# Mutating a minibinder against dolichyl-phosphate mannose synthase

The target is dolichyl-phosphate mannose synthase from Bacillota.

Target sequence: MKLHLVMPMAGGGTRFENGCFDMPKPLIVLHGHPFFYWATESVAKNIKLEGITFVVLQEHIEKYEIGKRILDYYPDAQIVTVPNVLKGAVLTCKEGISSIKDDIPILFNDCDHLFRSELFRSFCQNDANDRIDAGLLTFKSNKPCYSYVLYDDCKNVIGTIEKEVVSDDAICGAYYFRDKETFIQAFQEYMNNCNYSEYYVSGLYNIMAKNNKKIGVFNTDIHIPFGTPEEFQDAQNMSFSEF

Starting binder sequence: GLQDFLDRTFRPLFALVAAARRAIRRIADAVDRRRARHDARGGAAGDPDEERRIQELERIVLRMKRAVAIFRIALRKAAGDLRDLGFDLPRDRD

All structures and outcomes here are computed predictions, untested by experiment.

## 1. L62F

L62F, in the binder's second helix, leaves predicted affinity about the same. Leucine rests against target V166 and S167, whereas phenylalanine meets I158, A209 and K210 with the binder docked differently. The new arrangement brings no clear advantage, so the starting design remains the running best.

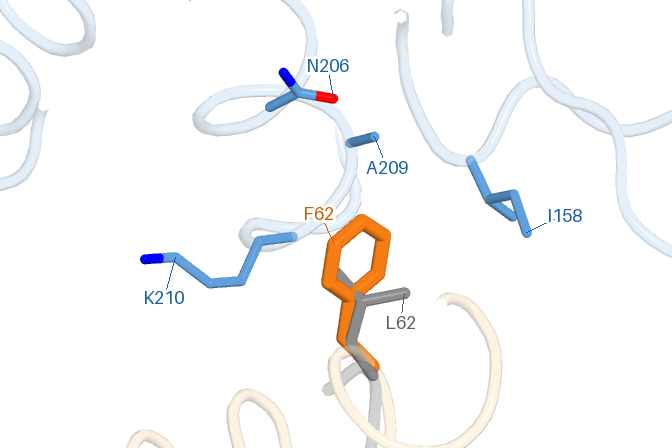
L62F near target I158, N206, A209 and K210, with the old binder overlaid on the new pose (old side chain gray, new orange, target residues blue). Only one of the repeated predictions is pictured each time, with dashes for its possible hydrogen bonds; only those that persist from model to model count as bonds in the text.

## 2. R93S+D94Y

With R93S+D94Y in its tail, the binder is predicted to bind worse. R93 had hydrogen-bonded to the backbone of target Y196, and D94 lay against that same residue. The variant cannot be placed reliably, so its contacts are unknown and neither mutation can be singled out.

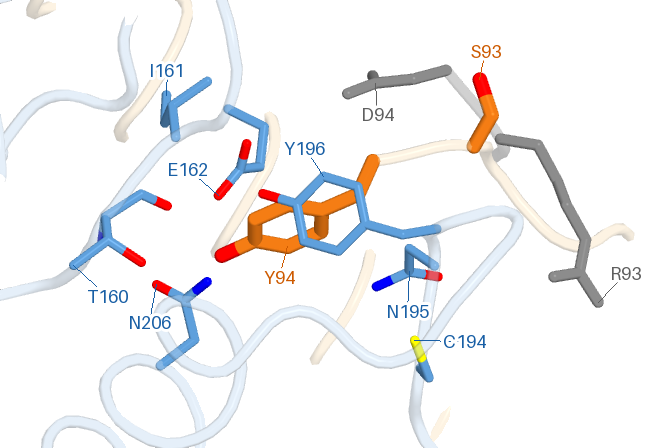
R93S+D94Y overlaid on the earlier pose, near target C194, N195 and Y196.

## 3. R66E+I73R

R66E+I73R, both in helix 2, is predicted to destabilize the complex. Binder R66 had formed a salt bridge with target D153 and hydrogen bonds to the backbone of Y151 and D152, while I73 touched target L150. The new docking is uncertain, but an acid near D153 and a charge against leucine could both be costly.

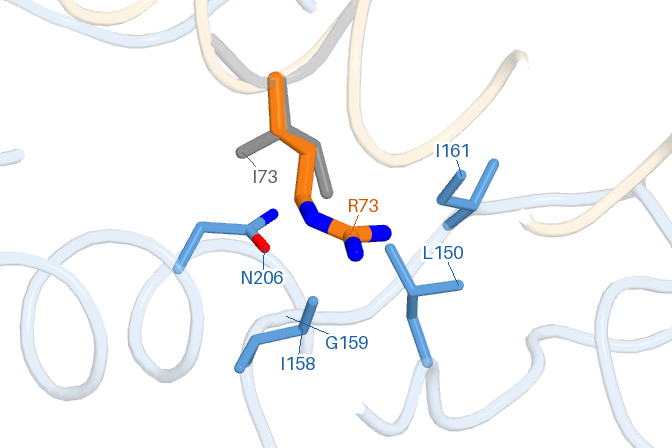
I73R overlaid on the earlier pose, near target L150, I158 and I161.

## 4. R66Y+R91P

For R66Y+R91P, predicted affinity is lower. Tyrosine cannot reproduce the salt bridge to target D153, and proline restricts the binder's tail where R91 only grazed target N192 and C194. Either might matter, though no dependable binding geometry emerges.

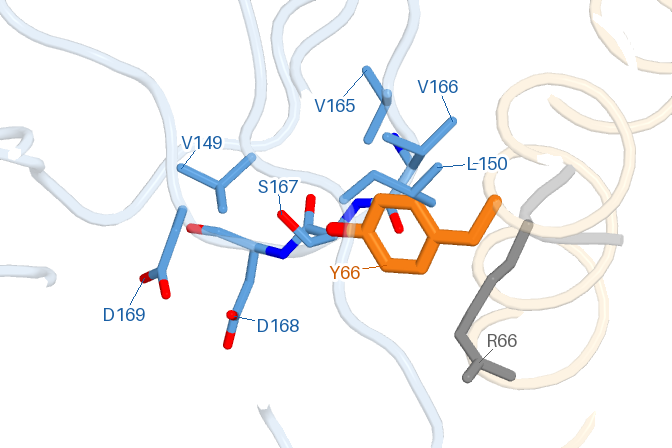
R66Y overlaid on the earlier pose, near target L150, V166 and S167.

## 5. R72N+R91D

The R72N+R91D design is predicted to bind more weakly. Binder R72, in helix 2, only brushed target E164, and R91 was similarly peripheral, so the old contacts explain little and the new ones are uncertain. Removing two positive charges and adding a negative one may suit this rather acidic surface poorly.

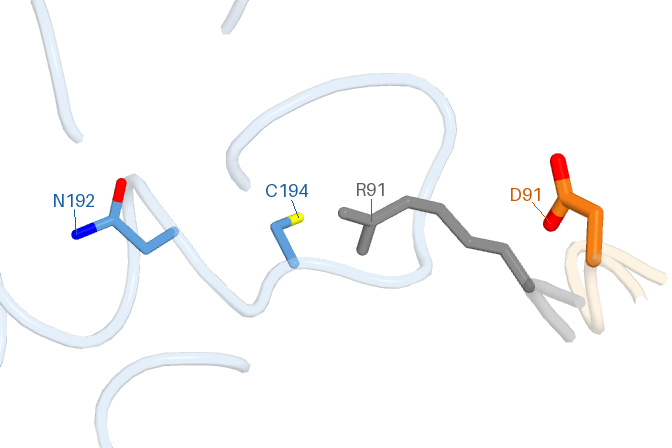
R91D with target N192 and C194.

## 6. R66K+D94K

R66K+D94K is also predicted to bind worse. Lysine keeps the charge at binder position 66 but lacks arginine's branched hydrogen-bonding group, while D94K reverses a charge beside target Y196. Without a trustworthy placement, the cause stays open.

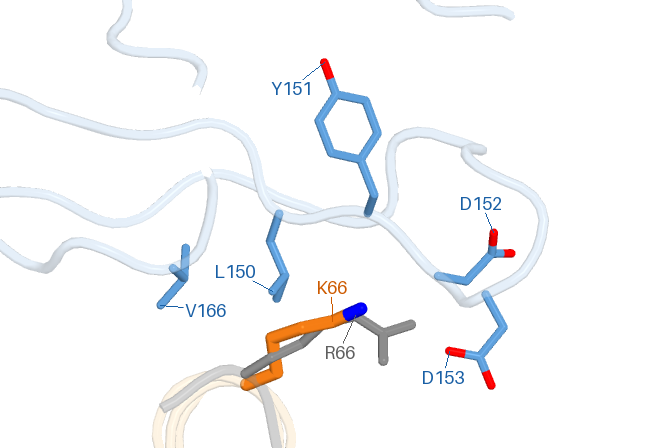
R66K with target Y151, D152 and D153.

## 7. K77H

K77H, in helix 2, is predicted to bind far more tightly and becomes the running best. Lysine lay against target K210, putting two positive groups near each other. Histidine keeps that contact and adds a hydrogen bond to the backbone of target N206, while binder A69 gains contact with target I161. This mostly neutral ring plausibly relieves repulsion as well as supplying a polar anchor.

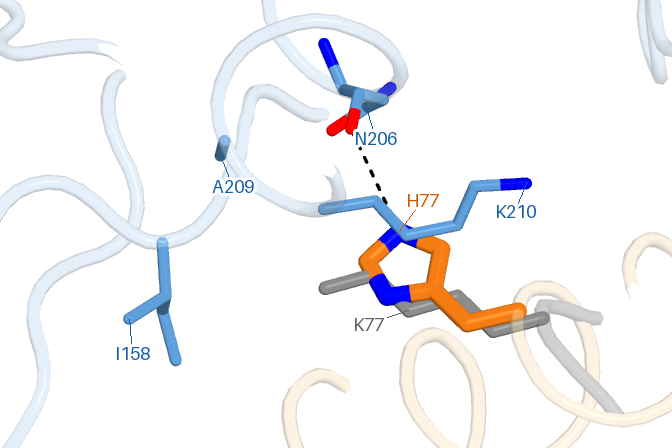
K77H with target I158, N206, A209 and K210.

## 8. R66L+I73F

Adding R66L+I73F to the K77H design makes predicted affinity far lower. Leucine cannot make the polar links from binder R66 to target Y151, D152 and D153, and phenylalanine may crowd the space I73 occupied against target L150 and I161. Both explanations are tentative because the variant has no reliable docking.

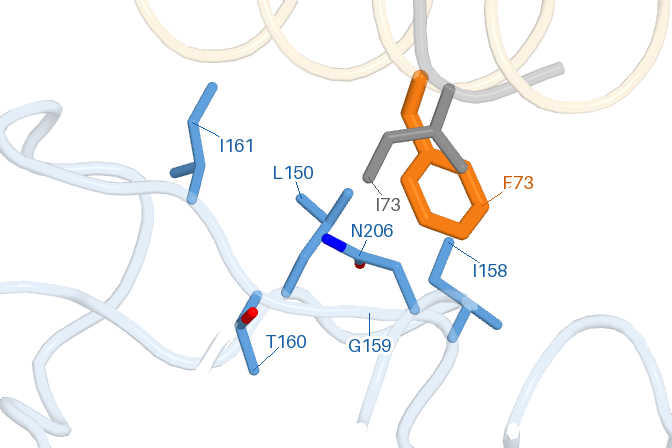
I73F with target L150, I158 and I161.

## 9. R21Q+D81M

R21Q+D81M is predicted to destabilize the complex. Binder R21, in helix 1, loses its salt bridge to target E164, and D81, in helix 2, loses its bridge to target K210. Glutamine only skims the surface, and methionine finds no lasting partner. Binder R25 takes up E164, apparently without compensating fully, while L62 and A69 lose target V165 and I161, respectively.

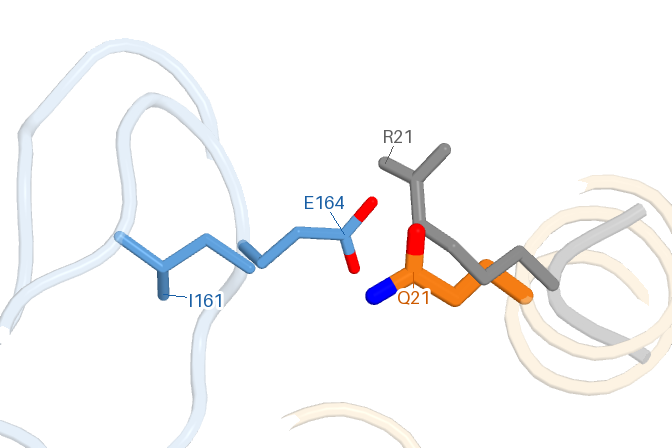
R21Q with target I161 and E164.

## 10. R66M

With R66M alone, the design is predicted to bind more weakly. Methionine leans on target V166 and gives up the salt bridge and backbone hydrogen bonds. Binder L62 also loses target V165, although R93 regains its bond to target Y196. This isolated change suggests that nonpolar contact is a poor substitute for polar bonding at position 66.

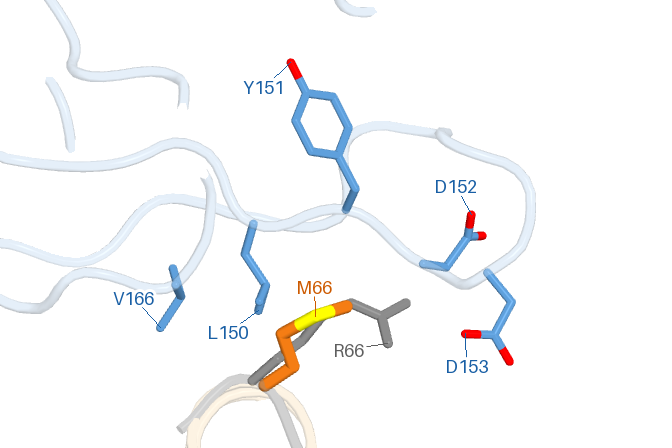
R66M with target Y151, D152, D153 and V166.

## 11. L62D

L62D lowers predicted affinity. Leucine sat against target V165 and V166, but aspartate makes no persistent contact, and binder R66 loses its bond to the target D152 backbone. A short, charged side chain probably suits these valines poorly, whereas the earlier phenylalanine at least kept the position hydrophobic.

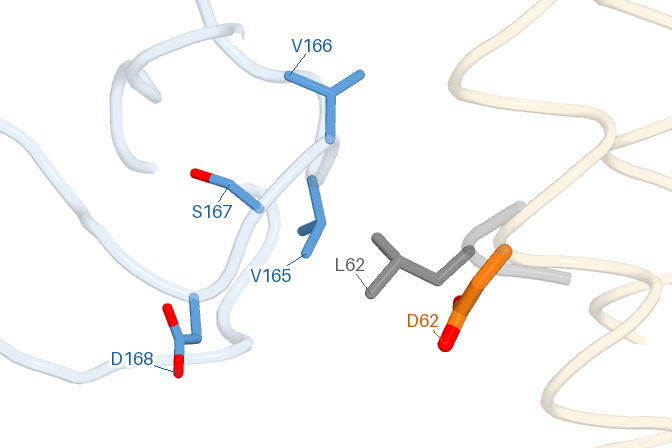
L62D with target V165, V166, S167 and D168.

## 12. K65R+R66Q

K65R+R66Q is predicted to bind about as well as the running best and is not kept. Binder R65 settles against target V165, which lysine only brushed and L62 now releases. Q66 loses arginine's links but touches target V166 and hydrogen-bonds to its backbone. Either new contact may offset the missing salt bridge.

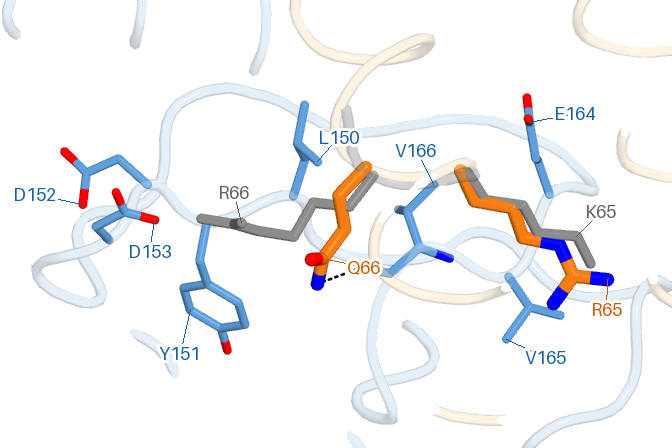
K65R+R66Q with target D153, V165 and V166.

## 13. R76Q+D84A

After R76Q+D84A, both in helix 2, predicted affinity is essentially unchanged. Glutamine touches target N195 as arginine did. Alanine removes a negative charge near target E189, which might be expected to help, but binder I73 also loses target L150. The K77H design remains the running best.

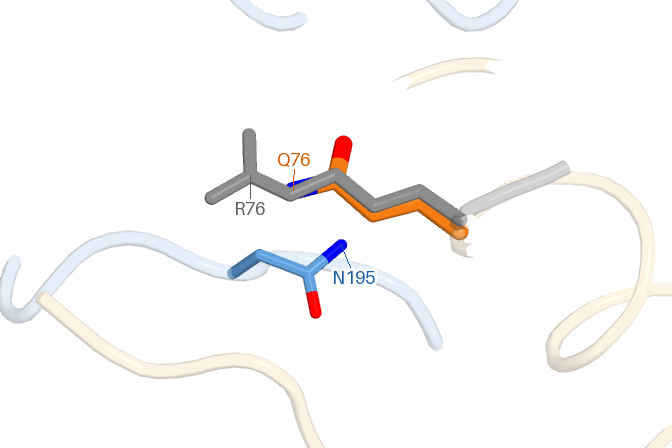
R76Q with target N195.

## 14. F10V+R76W

F10V+R76W is predicted to stabilize the complex, and both mutations join the running best. Tryptophan keeps target N195 and extends to I161 and Y196. Binder H77 now lies against target N206, and R83 and the D92 backbone gain hydrogen bonds to target N193 and N195, respectively. In exchange, binder L62, R66 and I73 lose their respective contacts with V165, D152 and L150.

Position 10, in helix 1, has no consistent target contact before or after. The broad tryptophan ring is therefore the likelier contributor, but no design tests it alone.

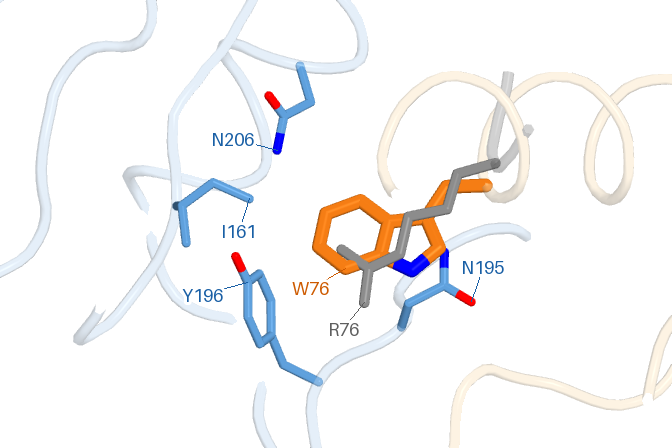
R76W with target I161, N195, Y196 and N206.

## 15. R66Q+I70K

R66Q+I70K makes little difference to predicted affinity and is not carried forward. Glutamine again trades the target D153 salt bridge for a backbone hydrogen bond to V166, also touching V166 and L150. K70 retains isoleucine's contacts with target L150 and I158, presumably through its hydrocarbon stem.

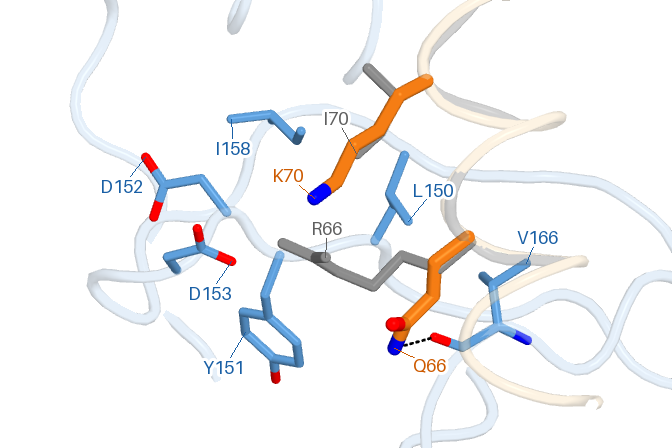
R66Q+I70K with target L150, D153, I158 and V166.

## What the target wants from a binder

The best design overall carries F10V+R76W+K77H and is predicted to bind far better than the start, with a confidently modelled interface.

Final binder sequence: GLQDFLDRTVRPLFALVAAARRAIRRIADAVDRRRARHDARGGAAGDPDEERRIQELERIVLRMKRAVAIFRIALWHAAGDLRDLGFDLPRDRD

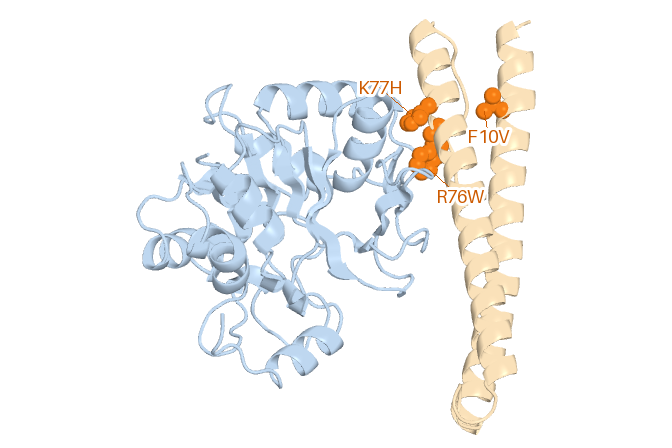
The final complex, with the target pale blue, the binder pale orange and the F10V+R76W+K77H side chains as orange spheres.

The predictions favor an interface carried by helix 2. Binder A69, I70 and I73 cover the hydrophobic target patch of L150, I158 and I161, with L62 against V166. The clearest preference is for histidine at 77, beside target N206 and K210. A large aromatic at 76, reaching target I161 and Y196, also appears favorable, though it is seen only with F10V.

Around this core, the predictions favor polar anchors. Position 66 does best with a side chain that hydrogen-bonds to the target backbone: arginine, or glutamine in the pairs tried. Binder R21 and D81 complement target E164 and K210, while R83 and the tail bond to target N192, N193 and N195.

The predictions argue against aspartate at 62, methionine at 66 and removing the salt bridges at 21 and 81 together. Charged or bulky replacements at 73 and changes to the tail also deserve caution, although they appear only in paired mutations.